Client: Which surface of the Xcc1710-like domain-containing protein from Beggiatoa does my minibinder cover?

Target: MMKLHLDGADNIYFVQAYDHDSVTIREKRYCDNLLVMPKRLEIWTATAFAALTIADFSLLTTWKPEVVLLGTADKLRFPPTEILSSLIQQGIGVEVMDRYAACRTFNILVAEGRDVAAALLFH

Starting binder: MDRKVAFVFDLIEEYGTPEERAEGRRIRRAYEAAVEAGDPEATRRAFRALIVLQAPVMDAERRAAERAQ

Backbone model:
């Protein structure tokens, strides 16, 4: 797989800051659940951890990152394996962690040139 | 300088420990020098160093924001 070509930070998304209710990316504050990769950012259809479904991961199966970091709001929580099945079947890694850890880990992997996605929940 | 990166250097200066702020200034100089030289490998190295330094500072900023509420 070809590594991301970085000529500075102008062409990639990374998390600049966060608090309880938001993350800041490209000087914009987002209060919505998000899907983010180095070159892609979307408001996520998932509404909350407890309401996650298989369909919530469909865009990620289209994007085909190496790994998905699932940020489960303020605390680490583990979803039923069934809702991750489409990612697992396609060989997409999934790492589950709280939202703050997901932001920090996303940044590190982006800086390493990895094709990582963060799926960030606020609730 | 790239606004996204300058934003992070500024947060480190505001919320970092004295040691983190000093390291932030060192990395900022390296980043600026690499960009001036047109050296993408050095630019990537400086960016990676910034991201590593940023991680603990993000939590310090979050806690400060929560106290101001």
């Amino acid at each position: 797989m070809m590594k991301l070509h970085l000529d500075g930070a102008d062409n990639i998304y990374f998390v600049q800051a966060y608090d309880h209710d938001s993350v800041t990316i490209r000087e914009k504050r987002y209060c919505d659940n998000l899907l983010v990769m180095p070159k892609r950012l979307e408001i996520w259809t998932a509404t909350a951890f407890a309401a996650l479904t298989i369909a919530d991961f469909s865009l990620l199966t289209t994007w085909k990152p190496e790994v998905v970091l699932l940020g489960t709001a303020d605390k680490l929580r583990f979803p039923p394996t069934e809702i991750l099945s489409s990612l697992i079947q396609q060989g997409i890694g999934v790492e589950v962690m709280d939202r703050y850890a997901a932001c920090r880990t996303f940044n590190i992997l982006v800086a390493e040139g990895r094709d990582v996605a963060a799926a960030l929940l606020f609730h | 300088m790239d606004r996204k990166v300058a934003f992070v250097f500024d947060l480190i200066e505001e919320y970092g420990t004295p040691e983190e702020r000093a390291e932030g200034r060192r990395i900022r100089r390296a980043y600026e020098a690499a960009v001036e030289a047109g050296d993408p490998e050095a630019t990537r190295r400086a960016f990676r160093a910034l991201i590593v330094l940023q991680a603990p500072v993000m939590d310090a900023e979050r806690r400060a924001a929560e106290r101001a509420q």

Consultant: Its first and third helices cover the target's stretch from Phe14 to Asp19, nearby loops, and a helical face from Tyr100 to Ala111. Every structure and outcome here is computed, with nothing measured at the bench.

Client: With that as the reference, what about lysine 4 to phenylalanine, tyrosine 31 to tryptophan, proline 40 to glycine and arginine 62 to glutamate?

Consultant: Binder Lys4 forms a salt bridge with target Asp10, Arg62 lies against target Tyr18, Asp19 and Tyr100, and the others hardly participate. This variant ranks far worse. The binder shifts, losing the bridge and the Tyr100 contact, which may both matter.

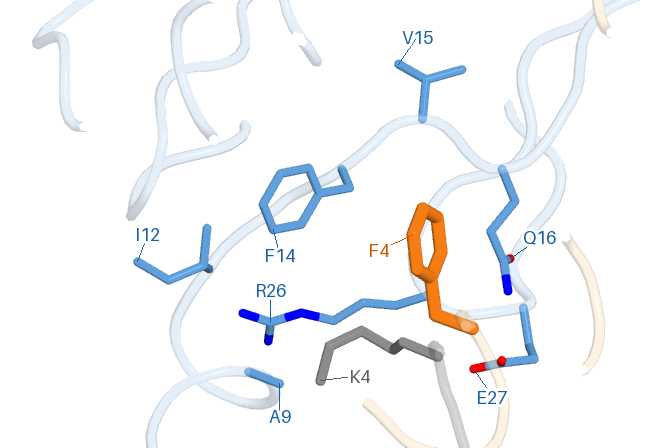
Lysine 4 to phenylalanine, old side chain gray and new orange, with target residues including Phe14 and Gln16 in blue. Each close-up shows one of several predicted models, with close polar atoms joined by dashes; a bond that most other predictions lack is treated as absent in the text.

Client: And lysine 4 to valine, phenylalanine 47 to tryptophan, glutamine 54 to leucine and aspartate 59 to asparagine?

Consultant: Besides Lys4's bridge, these involve third-helix contacts: Phe47 with target Phe14 and Ala111, Gln54 with the target backbone, and Asp59 with target Arg104. Computed binding drops steeply. No reliable placement emerges, perhaps because several polar links go at once.

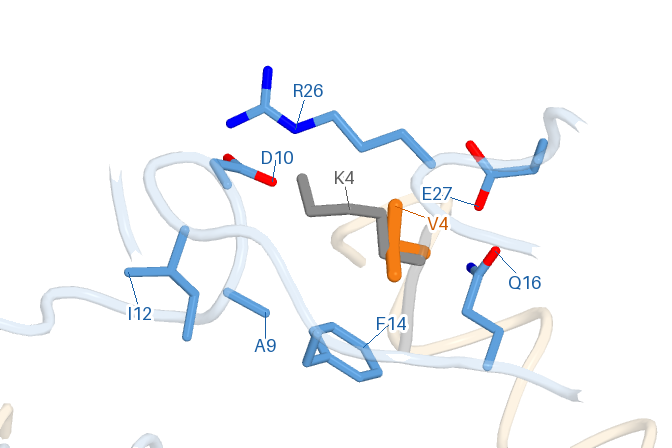
Lysine 4 to valine, overlaid on the reference pose near target Asp10 and Phe14.

Client: What about aspartate 2 to asparagine with arginine 48 to glutamine?

Consultant: Binder Asp2 sits near the similarly charged target Asp10, and Arg48 touches target Ala111. The ranking is essentially unchanged. Both amides hydrogen-bond to those partners, to no apparent advantage.

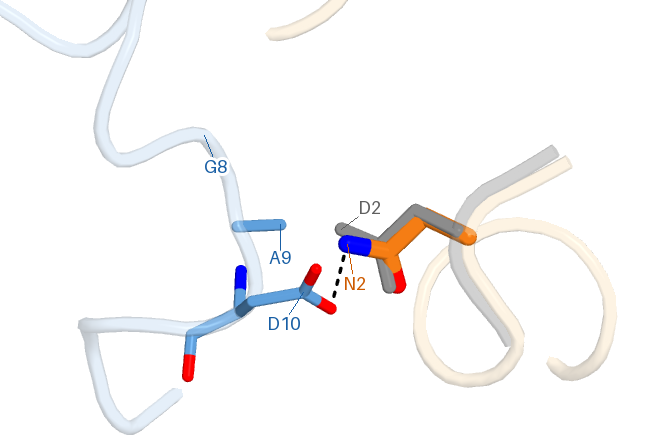
Aspartate 2 to asparagine, beside target Asp10.

Client: Phenylalanine 7 to aspartate and arginine 44 to phenylalanine?

Consultant: Phe7, on the first helix, covers target Gln16 and Thr24, while Arg44 meets target Leu6. The modelled interaction gets much weaker. The pose is uncertain, though trading a ring for a small charge plausibly costs packing.

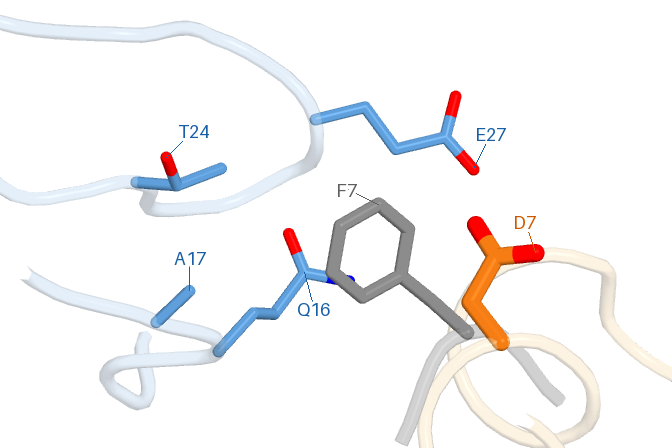
Phenylalanine 7 to aspartate, near target Gln16 and Thr24.

Client: Aspartate 2 to phenylalanine and methionine 58 to lysine?

Consultant: Binder Asp2 neighbours target Asp10, and Met58 rests on target Val15, Ala17 and Tyr18. The pair comes out far behind in the prediction. It has no dependable pose; lysine's charge may suit that nonpolar patch poorly.

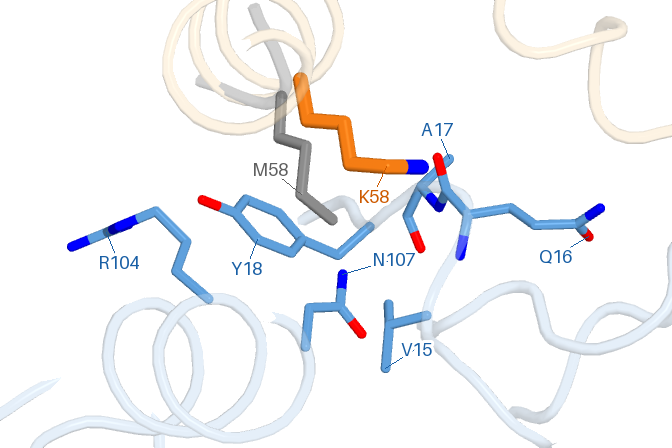
Methionine 58 to lysine, overlaid on the reference pose near target Val15, Ala17 and Tyr18.

Client: How about arginine 3 to glutamate, arginine 48 to tyrosine, isoleucine 51 to tryptophan and aspartate 59 to methionine?

Consultant: Binder Arg3 grazes target Glu27, Arg48 and Ile51 meet the target helix, and Asp59 pairs with target Arg104. Computed binding falls sharply. With the placement unresolved, crowding by tryptophan and a lost salt bridge are only possibilities.

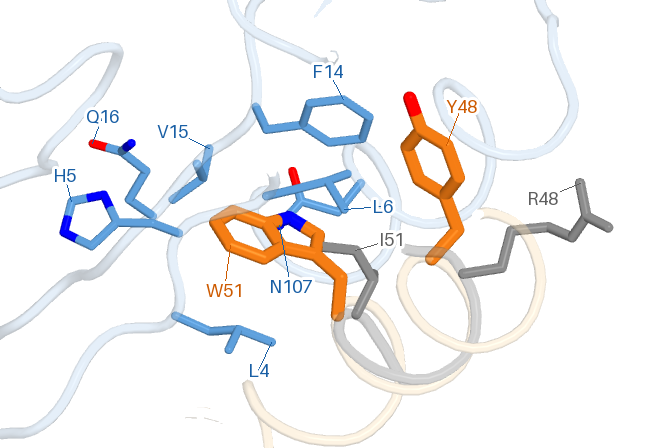
Isoleucine 51 to tryptophan and arginine 48 to tyrosine, with target Leu6, Phe14 and Asn107.

Client: Lysine 4 to arginine with leucine 11 to tyrosine?

Consultant: Lys4 bridges to target Asp10, while Leu11, further along that helix, only brushes target Gln16 and Ala17. This ranks better and becomes the reference. Arg4 hydrogen-bonds to the backbone of target Ile12, and the larger Tyr11 reaches target Ala17. Either could contribute.

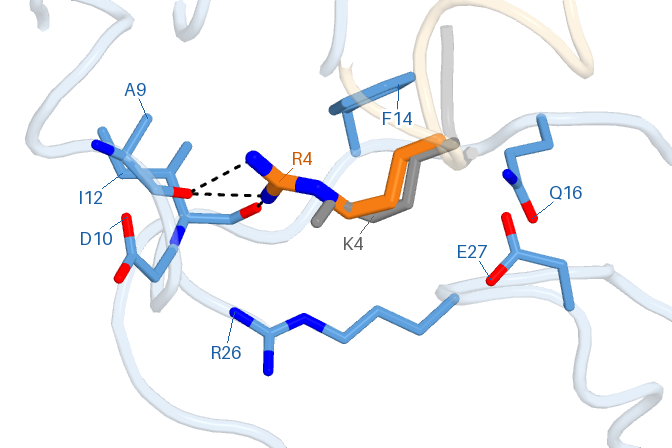
Lysine 4 to arginine, near target Asp10, Ile12 and Phe14.

Client: Arginine 4 to lysine with phenylalanine 47 to tryptophan?

Consultant: Arg4 holds that backbone bond, and Phe47 touches target Leu6, Phe14 and Ala111. The modelled interaction weakens. Lys4 keeps only target Phe14 and Trp47 loses target Leu6, so either swap might be responsible.

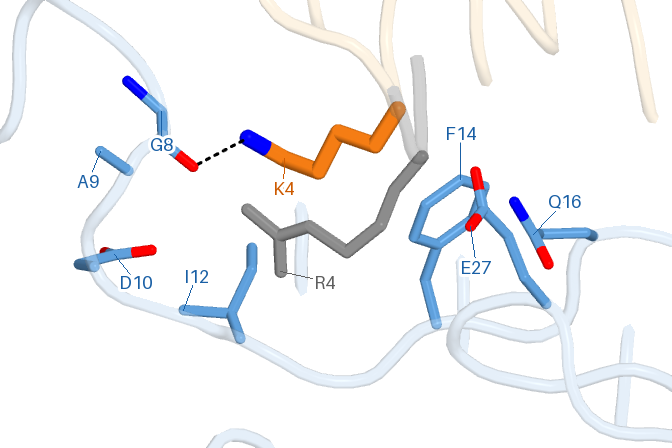
Arginine 4 to lysine, near target Ile12 and Phe14.

Client: Methionine 58 to phenylalanine and arginine 62 to phenylalanine?

Consultant: Both third-helix residues lean on target Tyr18. The variant ranks much worse. The rings reach additional residues, but binder Ala55 leaves target Arg104, so their rigid bulk may unseat the helix.

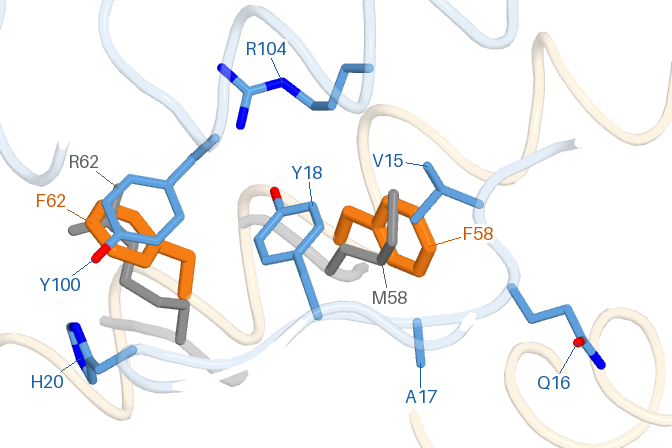
Methionine 58 and arginine 62 to phenylalanine, around target Tyr18, Tyr100 and Arg104.

Client: What of phenylalanine 7 to leucine, valine 8 to asparagine, phenylalanine 47 to isoleucine and glutamine 54 to histidine?

Consultant: Binder Phe7, Val8 and Gln54 converge on target Gln16, and Phe47 meets target Phe14. Computed binding goes far down. The binder sits differently, with Asn8 and His54 disengaged, suggesting that the old contacts help position it.

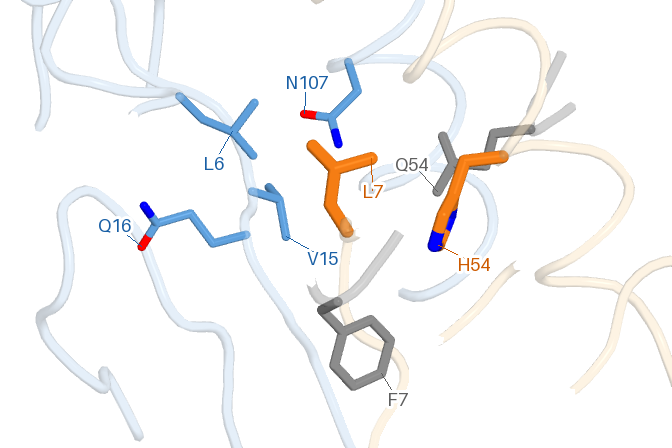
Phenylalanine 7 to leucine and glutamine 54 to histidine near target Val15 and Gln16, with the old binder overlaid on the new pose.

Client: Valine 5 to asparagine, proline 40 to isoleucine, isoleucine 51 to valine and methionine 58 to proline?

Consultant: The first two make little or no contact. Ile51 touches target Asn107, Ile108 and Ala111, and Met58 covers target Ala17 and Tyr18. The prediction puts this far behind. No clear pose results; proline may disrupt the third helix.

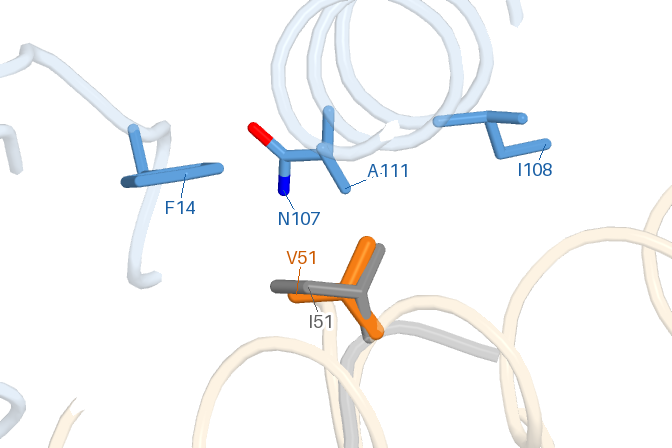
Isoleucine 51 to valine, near target Asn107, Ile108 and Ala111.

Client: Tyrosine 11 to leucine and glutamate 13 to aspartate?

Consultant: Binder Tyr11 rests on target Ala17, while Glu13 has no lasting partner. Computed binding goes down. Leu11 scarcely reaches the target, which argues for the ring, although aspartate could also destabilize the helix.

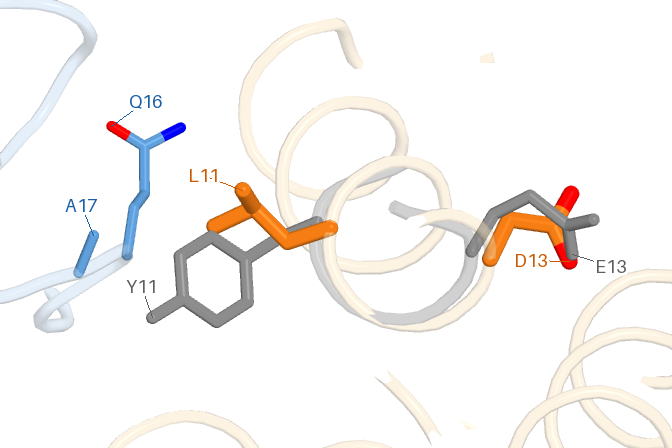
Tyrosine 11 to leucine and glutamate 13 to aspartate, with target Gln16 and Ala17.

Client: Arginine 4 to asparagine, glutamate 36 to arginine, valine 52 to tyrosine and glutamine 54 to asparagine?

Consultant: Binder Arg4 and Gln54 hydrogen-bond to the target backbone, while Glu36 and Val52 lack steady contacts. This comes out ahead in the prediction and becomes the reference. Tyr52 lies on target Ile108 and hydrogen-bonds to target Glu112, both asparagines retain bonds to target Gln16, and Arg36 stays clear. Tyrosine's reach is a plausible cause, but no swap is isolated.

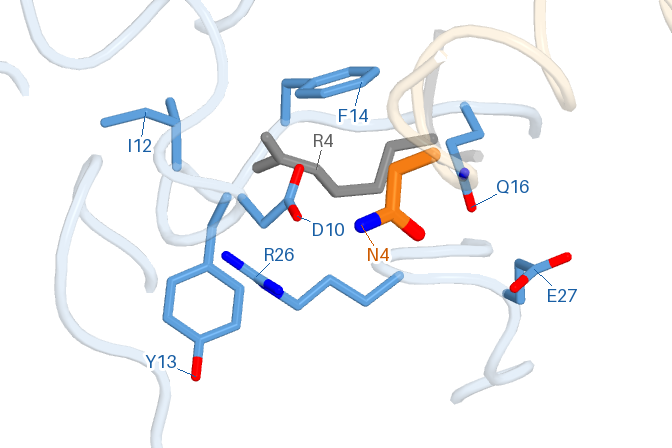
Arginine 4 to asparagine, near target Phe14, Gln16 and Arg26.

Client: Aspartate 59 to asparagine and glutamate 66 to glutamine?

Consultant: Binder Asp59 bonds to target Tyr18 and Arg104, whereas Glu66 skims target His20 and Tyr100. The modelled interaction becomes far weaker. Neutral Asn59 loses both the hydrogen bond and the salt bridge, suggesting that the charge matters.

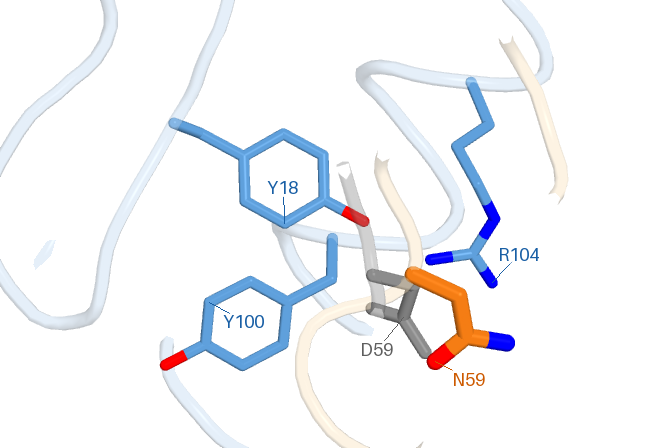
Aspartate 59 to asparagine, beside target Tyr18 and Arg104.

Client: Phenylalanine 7 to tyrosine and asparagine 54 to lysine?

Consultant: Binder Phe7 touches target Gln16 and Glu27, and Asn54 bonds to that glutamine's backbone. This ranks far worse. Lys54 makes backbone bonds too, but binder Tyr7, Val8 and Tyr11 each lose a contact, so the first helix may fit less snugly.

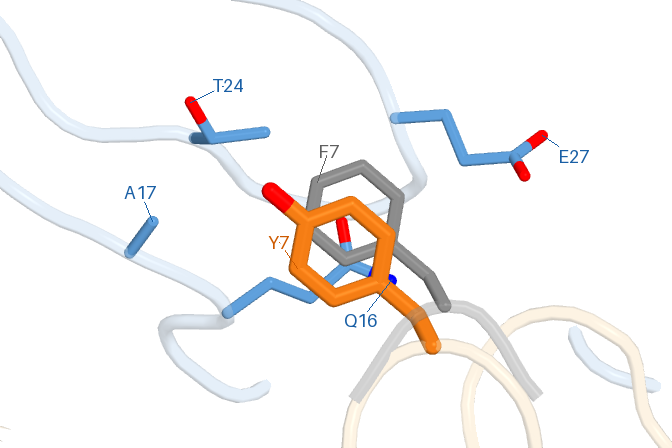
Phenylalanine 7 to tyrosine, near target Gln16 and Glu27.

Client: Valine 5 to lysine and arginine 44 to isoleucine?

Consultant: Binder Val5 just grazes target Phe14, as Arg44 does target Leu4 and Leu6. Computed binding goes down sharply. The pose is unreliable, and such faint contacts don't explain the loss.

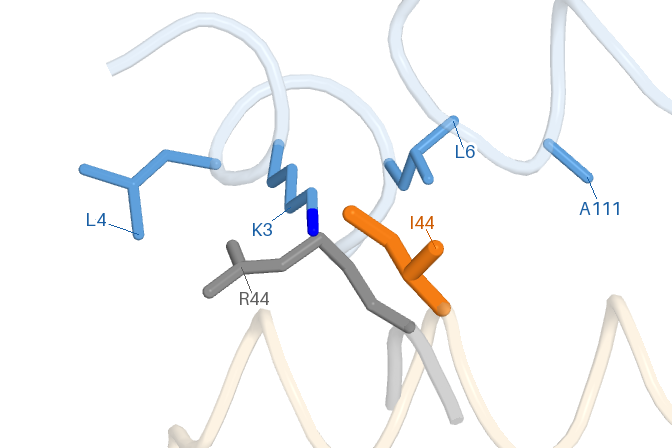
Arginine 44 to isoleucine, overlaid on the reference pose near target Leu4 and Leu6.

Client: Which design is best overall?

Consultant: The reference carrying Asn4, Tyr11, Arg36, Tyr52 and Asn54, which ranks far better than the start in the prediction.

Its sequence: MDRNVAFVFDYIEEYGTPEERAEGRRIRRAYEAAVRAGDPEATRRAFRALIYLNAPVMDAERRAAERAQ

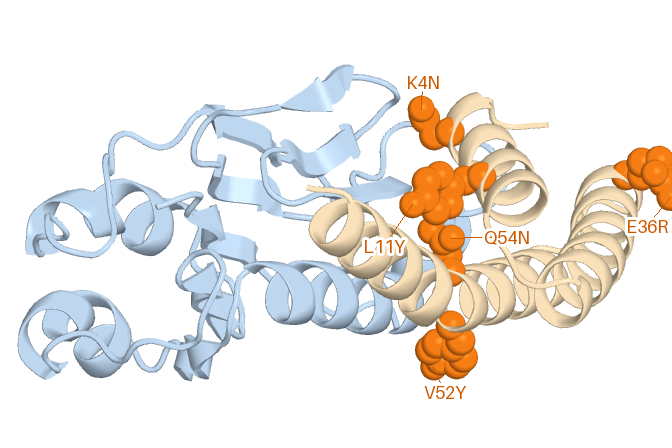
The final complex, target pale blue and binder pale orange, with side chains that differ from the start as orange spheres.

Client: What does this target want from a binder?

Consultant: On the binder's first helix, the predictions favor Phe7, Val8 and Tyr11 packing over target Phe14, Gln16 and Ala17, with a polar residue at position 4. On the third, they favor nonpolar Phe47 and Ile51 around target Ala111, Tyr52 reaching target Ile108 and Glu112, and an amide at 54 for the target backbone. Flexible Met58 and Arg62 suit target Tyr18, and acidic Asp59 pairs with target Arg104.

Since the swaps come in groups, these preferences are inferences. The predictions argue against removing the charge at binder position 59, putting lysine, proline or a ring at 58, or placing tryptophan at 47 or 51.